# Substitutions in a minibinder against a prophage protein

The target is a prophage protein from Bacilli, possibly a single domain of it.

Target sequence: MTKKPYTTWQVGKEEYKLKLTTSAVCKLEENLGVNIVKIFNFNDDFPLPPLKTMLYVLHGAITKYQHGLKFDDVMNIFDDYLDEGHDQMDLLMEVLIPLMQDSGFIPKEEKKAEKVKVLK

Starting binder: SEEEELEDIVEKAKQMLEKIDEGSLIVLNALLYKYFKIKFGKKFSSIELFKAANRIVNRVVEAHKEGKGLEEIEEVFLKALEEEVEELEKEQ

Co-folded model of the target and the binder:
């Protein structure tokens, strides 16, 4: 398979499927008042959006495949993520950026080495 | 292996140099953060790793603003990466 329909977020023993659908993005941008890509602009020495903003993006993405999760549930999942030794930067760089790539909002790299060695 | 993973990240980062736009720079920064986290994450904070990655991105942006072509930008990128690795190794 050349493309995944979702991004996985592993927290403890649980695996969450994340996807930013068109409906989710439209609601997020309406509530936040900015284009979703602008949330992730790294133009200064401190790239972190407000935590609540990051968790809104997570909540918008998590409900496609985990029906009925509420914002409070997402906050509790993030607390578990922190308890495993992660931080807000990890959420941004290792979860939300891949989510943006997999959902089609920013470029996704190709697996160049595998195309050359495995297929030939 | 860690070395193969790091090499893979560098090759993916090079793909982001082909178009210097907002989305590609975001991805480049995240790939370099992952590179430094794998190599140095036990010794440096997430902010320190981000700053190392961001310095490389900034050098790439400056090369692009100066009108350098892809081949020269790749040289700037690889040199910046080497220098950052050396700096972090000195601080261990």
């Amino acid at each position: 398979m050349t493309k995944k329909p979702y991004t996985t977020w592993q927290v403890g023993k649980e695996e969450y499927k994340l996807k930013l659908t068109t409906s989710a993005v439209c609601k997020l941008e309406e509530n936040l008042g900015v284009n979703i890509v602008k949330i992730f602009n790294f133009n200064d020495d401190f790239p972190l959006p407000p935590l609540k903003t990051m968790l809104y993006v997570l909540h918008g993405a998590i409900t496609k495949y985990q029906h009925g999760l509420k914002f409070d549930d997402v906050m509790n999942i993030f607390d578990d993520y922190l308890d495993e030794g992660h931080d807000q930067m990890d959420l941004l760089m290792e979860v939300l950026i891949p989510l943006m790539q997999d959902s089609g909002f920013i470029p996704k790299e190709e697996k160049k080495a595998e195309k050359v060695k495995v297929l030939k | 292996s860690e070395e193969e993973e790091l090499e893979d990240i560098v090759e993916k980062a090079k793909q982001m140099l082909e178009k210097i736009d907002e989305g590609s720079l975001i991805v480049l920064n995240a790939l370099l953060y992952k590179y430094f986290k794998i190599k140095f994450g036990k010794k440096f904070s997430s902010i320190e790793l981000f700053k190392a990655a961001n310095r490389i991105v900034n050098r790439v942006v400056e090369a692009h603003k100066e009108g350098k072509g892809l081949e020269e930008i790749e040289e700037v990128f690889l040199k910046a990466l080497e220098e950052e690795v050396e700096e972090l190794e000195k601080e261990q």

All structures and changes in binding described here are computed predictions, not measurements.

## I26R + L31K

With I26R + L31K, computed binding is about the same as for the starting design, the first parent. In the binder's second helix, I26 rests against the target's F40 and F42, whereas arginine only grazes F40, N41 and I97. Lysine at binder position 31 turns a faint contact with the target's E109 into a salt bridge. The new charge pair may offset the lost hydrophobic packing, but neither substitution is carried forward.

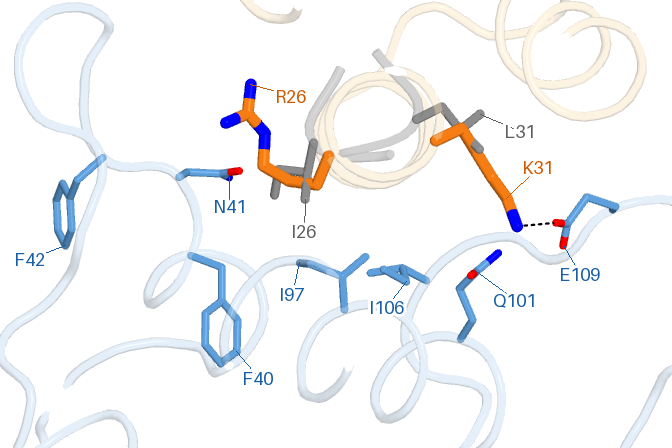
I26R + L31K near target F40, F42 and E109, with old side chains in gray, new ones in orange and target residues in blue. Each close-up shows one of several predicted models, with close polar atoms joined by dashes; the description keeps to bonds found in a majority of the models.

## V27T + S46G

The V27T + S46G variant is predicted to bind worse. Binder V27 lies against the target's Q101, I106 and P107. Threonine has a similar shape but carries a hydroxyl, and it trades that packing for hydrogen bonds to Q101 and the P107 backbone. In the third helix, glycine gives up the hydrogen bond from binder S46 to target D87 and most of the contact with M89. Either change could be costly.

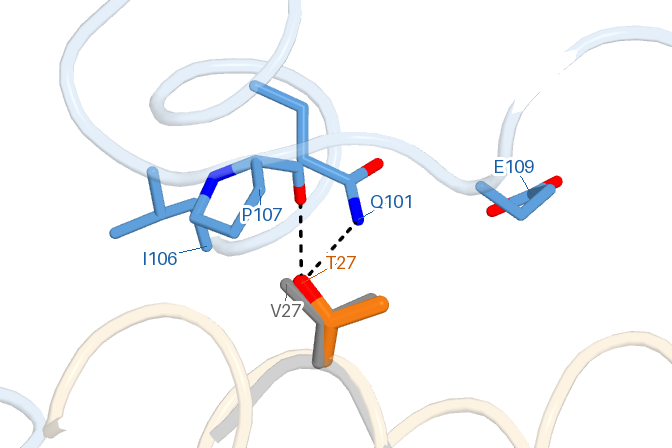
V27T beside target Q101, I106 and P107.

## M16E + Y33R

Computed binding falls sharply with M16E + Y33R. In the parent, first-helix M16 touches the target's E109, while second-helix Y33 covers target M89 and M93 and hydrogen-bonds to D90. The variant cannot be placed reliably, so its contacts are unknown. Plausibly, glutamate is repelled by E109 and arginine is a poor partner for the methionines.

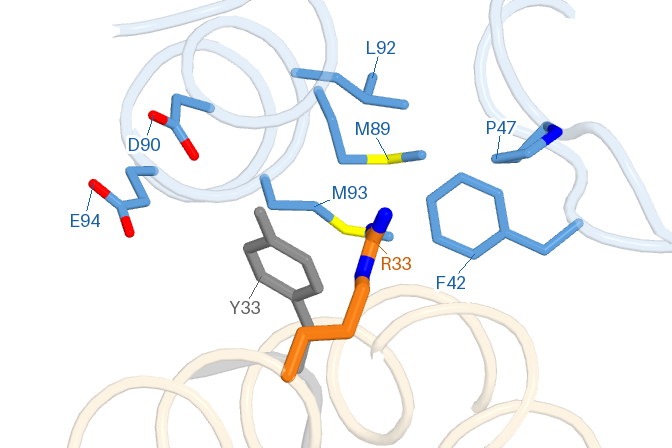
Y33R near target M89, D90 and M93, with the variant laid onto the parent's pose.

## G23L + F50V

G23L + F50V is expected to give a weaker binder. In the third helix, F50 spans the target's F42, P47, M89 and M93, but the smaller valine reaches only M89. Leucine at binder position 23 adds packing against target V37 and P107, while binder V27 loses its hold on I106 and P107. The leucine may displace a useful neighbor, and the valine probably leaves a hydrophobic patch underfilled.

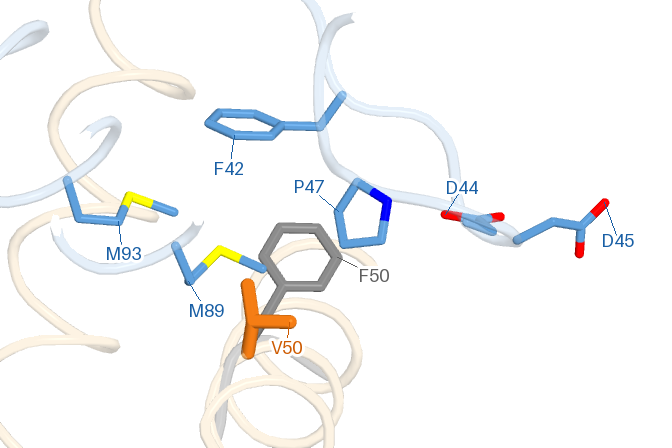
F50V among target F42, P47, M89 and M93.

## E22D + V27T

Computed binding goes down with E22D + V27T. Shortening binder E22, in the second helix, preserves its salt bridge to target K38 but removes the contact with V37 and the hydrogen bond to N41. T27 again replaces packing with hydrogen bonds to the target's Q101 and P107. Both threonine variants fare worse, which suggests that these bonds do not repay the loss of valine's nonpolar surface.

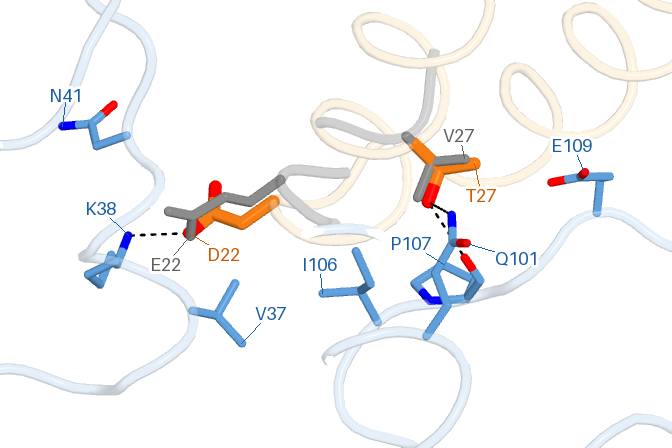
E22D + V27T with target V37, K38, N41, Q101 and P107.

## S24A + Y33V

S24A + Y33V leaves predicted binding essentially unchanged, and the parent stays. Binder residue 24 only brushes the target's P107 as either serine or alanine. Valine at position 33 keeps the contact with target M93 but loses M89 and the hydrogen bond to D90, and binder S46 loses its bond to D87. Apparently a smaller nonpolar residue can stand in for the tyrosine.

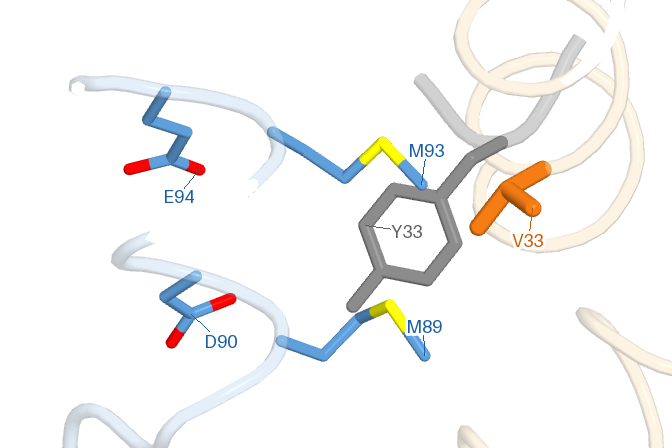
Y33V facing target M89, D90 and M93.

## K12A + Q15I

The K12A + Q15I variant is predicted to bind more weakly. Both first-helix positions still touch the target's E109, but isoleucine loses the packing of Q15 against E110 and cannot reproduce its hydrogen bond to that residue's backbone. Alanine also removes a positive charge beside these glutamates. This acidic loop seems to prefer polar partners.

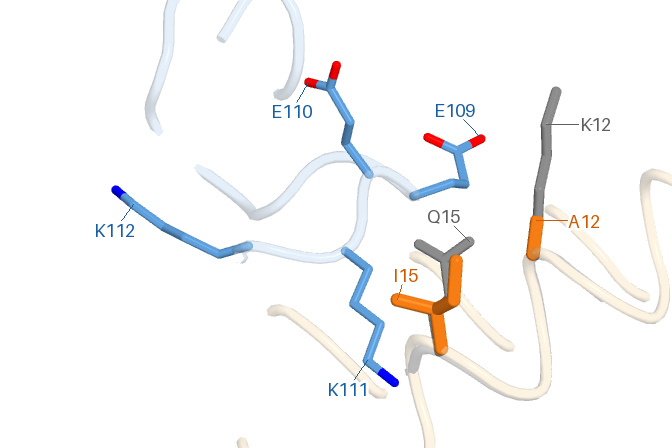
K12A + Q15I alongside target E109 and E110.

## N54V + K90R

With N54V + K90R, computed binding goes up, and the variant becomes the parent. In the third helix, N54 scarcely reaches the target's F42 and D44. Valine settles against both, and nearby binder V57 now also meets F42, extending the nonpolar cover over its ring. Binder residue 90, in the fourth helix, has no lasting target contact as lysine or arginine. The valine is therefore the likelier contributor, though it is not tested alone.

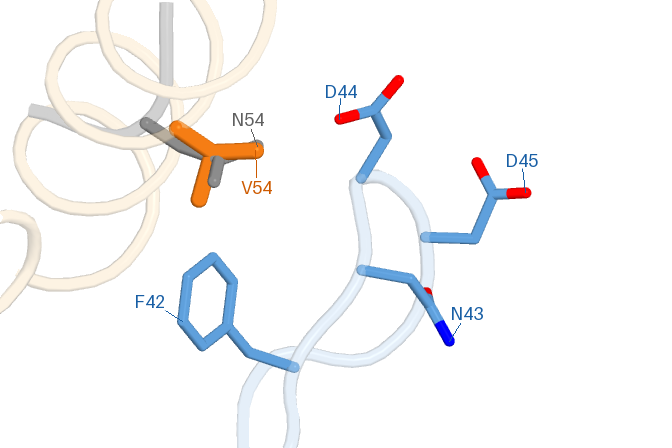
N54V next to target F42 and D44.

## E22D + F50H

E22D + F50H is predicted to bind more tightly and is carried forward. Binder D22 keeps the salt bridge to target K38 while giving up V37 and N41. Histidine at position 50 preserves a flat ring against the target's P47, M89 and M93, although it loses F42 in this model. The salt bridge from binder K37 to target D90 also disappears. These losses do not explain the gain. They do show that E22D, earlier paired with V27T, can belong to an improved design.

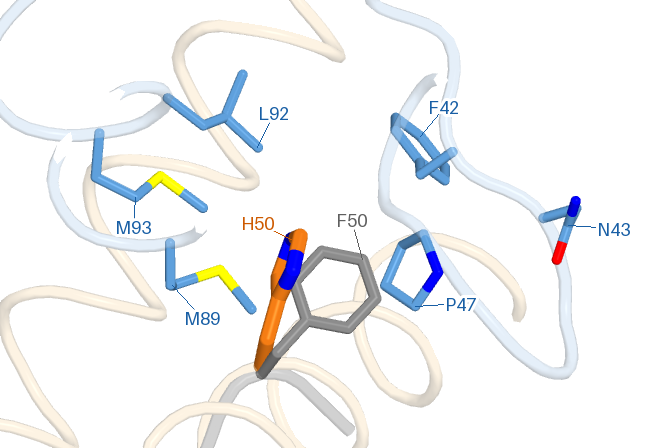
F50H near target F42, P47, M89 and M93.

## N29R + V54N

N29R + V54N is expected to make a much weaker binder. In the parent, binder N29 and V54 both lie against the target's F42. Arginine at position 29 hardly reaches the ring, and the restored N54 leaves F42 and P47 to hydrogen-bond with D44. Uncovering F42 from both helices is a likely cause, consistent with the earlier gain that accompanied N54V.

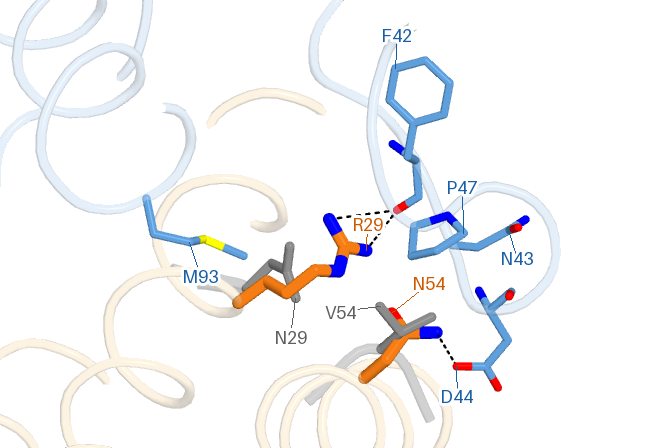
N29R + V54N around target F42, D44 and P47.

## E4M + Y33R

Computed binding drops steeply with E4M + Y33R. Binder position 4 makes no persistent target contact before or after. R33 still lies along the target's M89 and M93 and adds a hydrogen bond to the P47 backbone, but binder H50 loses M93. Both Y33R variants fare far worse, whereas Y33V was tolerated, so a charged group among these methionines is the probable liability.

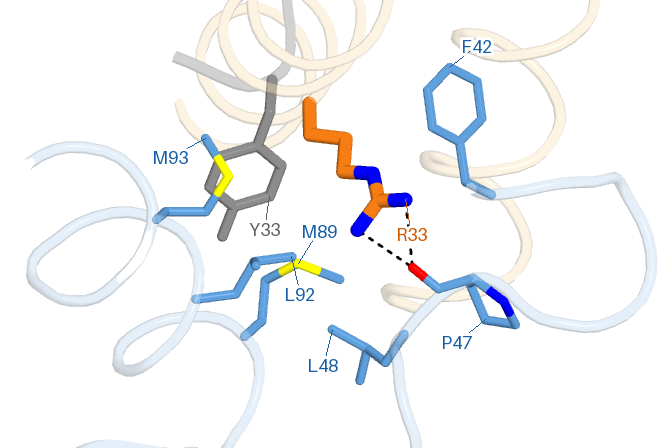
Y33R among target P47, M89 and M93.

## K19E + L28A

The K19E + L28A variant is predicted to bind better and becomes the parent. Neither binder residue 19, in a loop, nor residue 28, in the second helix, has a stable contact with the target in either form. Elsewhere, binder I47 gains packing against target P47, and Q15 loses its hydrogen bond to the E110 backbone. The contacts offer no clear explanation, and the effect may be indirect, through how the helices sit together.

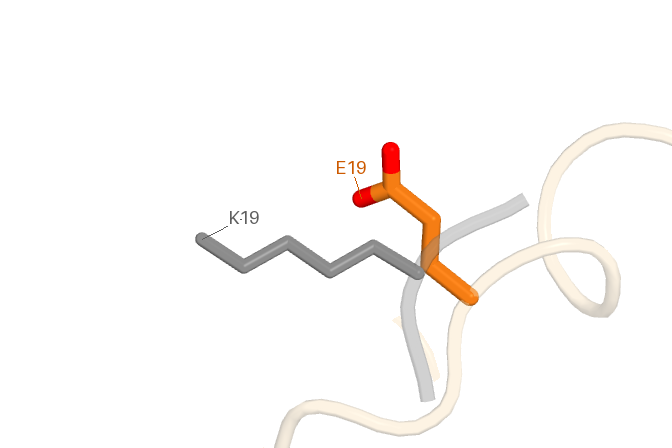
K19E, with no target residue close enough to be drawn.

## S24M + R55A

Computed binding goes down with S24M + R55A. Methionine at binder position 24 only skims the target's P107, as serine did, and third-helix position 55 stays clear of the target. The losses appear at other binder residues: I26 leaves target I106, and I47 and K51 leave P47. A small rearrangement may be responsible, but it cannot be assigned to either substitution.

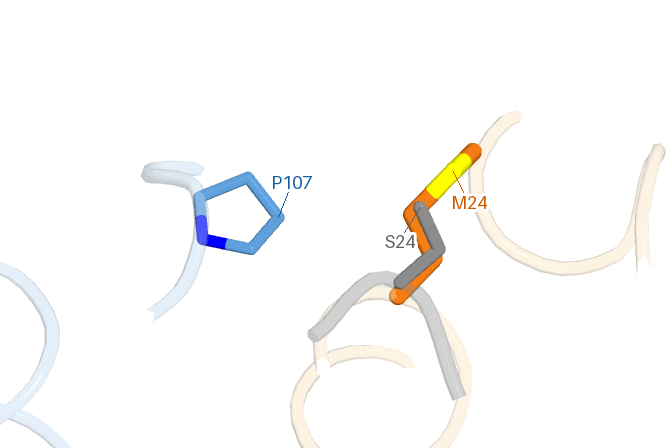
S24M beside target P107.

## K12H + H50W

K12H + H50W is predicted to bind much more weakly. In the current parent, H50 touches the target's F42, P47, M89 and M93 and hydrogen-bonds to the P47 backbone. Tryptophan keeps that bond and reaches L48 and L92, but loses M93, while binder V54 leaves target D44. Histidine at binder position 12 shifts the contact from E109 to E110. Taken with F50V, the result suggests that position 50 suits a single ring, although the loss of K12 may also matter.

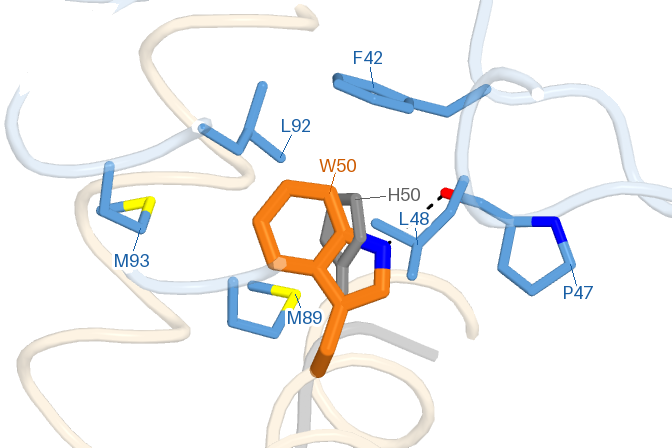
H50W near target F42, P47, L48, M89, L92 and M93.

## I26M + A30L

With I26M + A30L, computed binding falls a long way. Methionine keeps the contacts of binder I26 with target V37, F40 and I106 and adds F42 and I97. One helical turn along, leucine presses against the target's M93 and I97, which A30 only grazed. Binder I47, meanwhile, loses target P47. The added contacts bring no benefit, perhaps because the extra bulk keeps the rest of the binder from seating well.

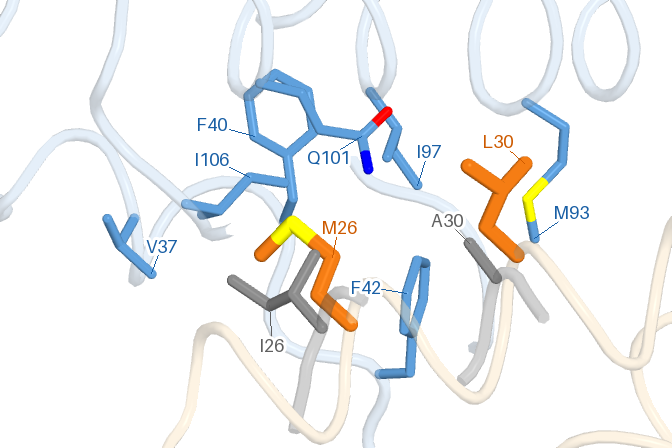
I26M + A30L against target V37, F40, F42, M93, I97 and I106.

## K12R + I26K

The K12R + I26K variant is expected to be a far weaker binder. R12 gains a salt bridge to target E109. K26 hydrogen-bonds to the backbone of the target's V37 and F40 and reaches F42, but loses I106. The pose shifts, separating binder D22, V27 and I47 from target K38, P107 and P47, respectively. A charge in this nonpolar site may drive the shift. The tolerance of I26R earlier, with a different parent and partner substitution, argues against a blanket rule.

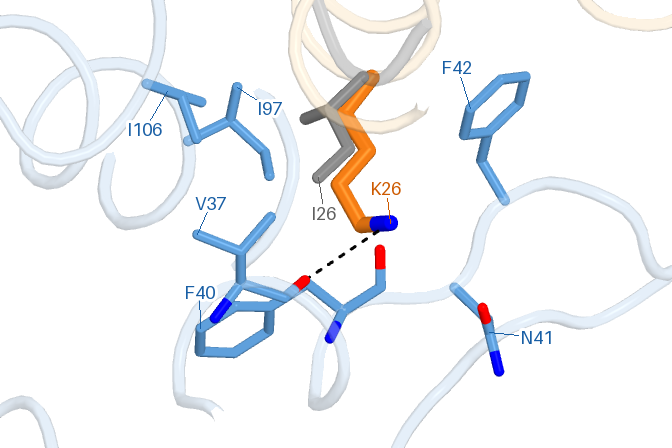
I26K near target V37, F40, F42 and I106.

## S46R + N58R

S46R + N58R is predicted to bind worse. In the third helix, R46 replaces serine's hydrogen bond to target D87 with salt bridges to D87 and D90. R58, however, loses the hydrogen bond from N58 to target D44, and binder V54 and K12 lose their contacts with D44 and E109. The new salt bridges, probably exposed to water, seem not to make up for these losses.

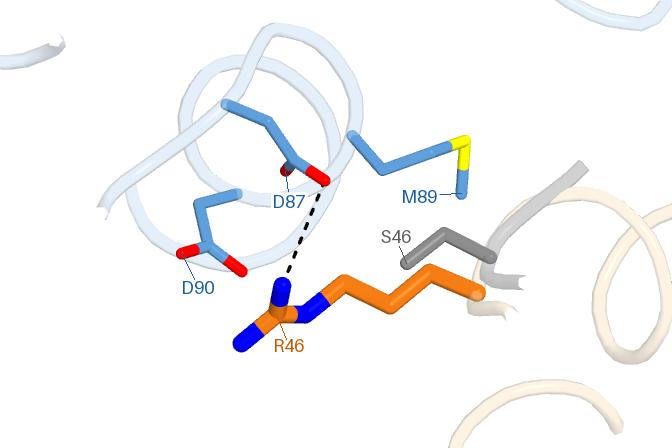
S46R with target D87, M89 and D90.

## I26Y + V27Y

Computed binding goes down sharply with I26Y + V27Y, and the binder adopts a different pose. The parent's I26 and V27 together cover the target's V37, F40, I106 and P107. Y26 instead meets F42, and Y27 meets M1, P98 and Q101. Adjacent aromatic rings are probably too large for the space that the branched side chains occupy.

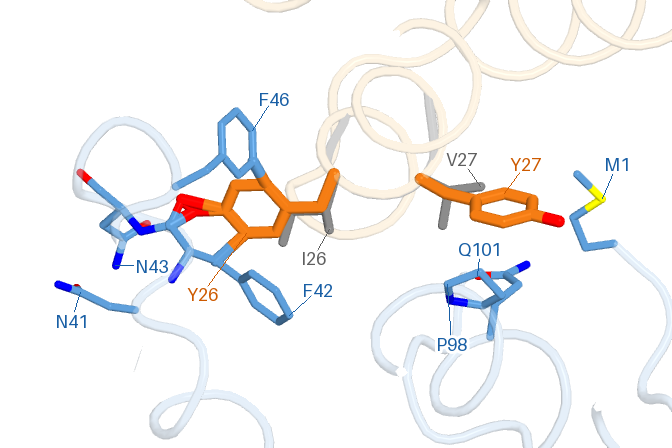
I26Y + V27Y near target M1, F42, P98 and Q101, with the parent laid onto the new pose.

## The resulting design

The best design carries K19E + E22D + L28A + F50H + N54V + K90R. It is predicted to bind far better than the starting binder, and its interface is modelled with confidence.

Final binder: SEEEELEDIVEKAKQMLEEIDDGSLIVANALLYKYFKIKFGKKFSSIELHKAAVRIVNRVVEAHKEGKGLEEIEEVFLKALEEEVEELEREQ

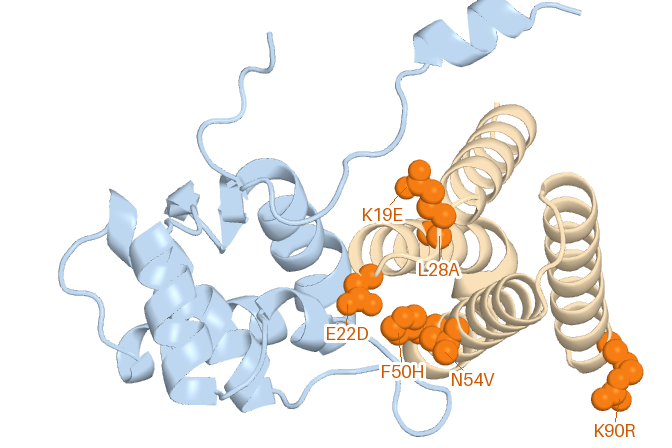
The whole final complex, with the target in pale blue, the binder in pale orange and side chains that differ from the start as orange spheres.

## What this target wants from a binder

The predictions favor moderately sized side chains on the binder's second and third helices, fitted to the target's nonpolar surface. Binder I26 and V27 supply compact, branched groups for target V37, F40, I106 and P107, with a small residue at position 30. Position 33 suits an uncharged residue, tyrosine or valine, facing M93. A single ring at position 50, histidine in the best design, lies among target F42, P47, M89 and M93. Binder N29 covers F42, I47 meets P47, and valine is favored over asparagine at position 54, beside the target's F42–D44 loop.

Around this center, the favored designs keep short polar residues: binder D22 pairs with target K38, S46 with D87 and N58 with D44. Binder K12 and Q15 lie along the target's E109 and E110.

The predictions argue most consistently against arginine at binder position 33 and threonine at 27. They also discourage extra bulk at 26, 27 and 30, and either valine or tryptophan at 50. Because every variant combines substitutions, these preferences are inferences, but added contacts and salt bridges repeatedly fail to raise computed binding when existing packing is disturbed.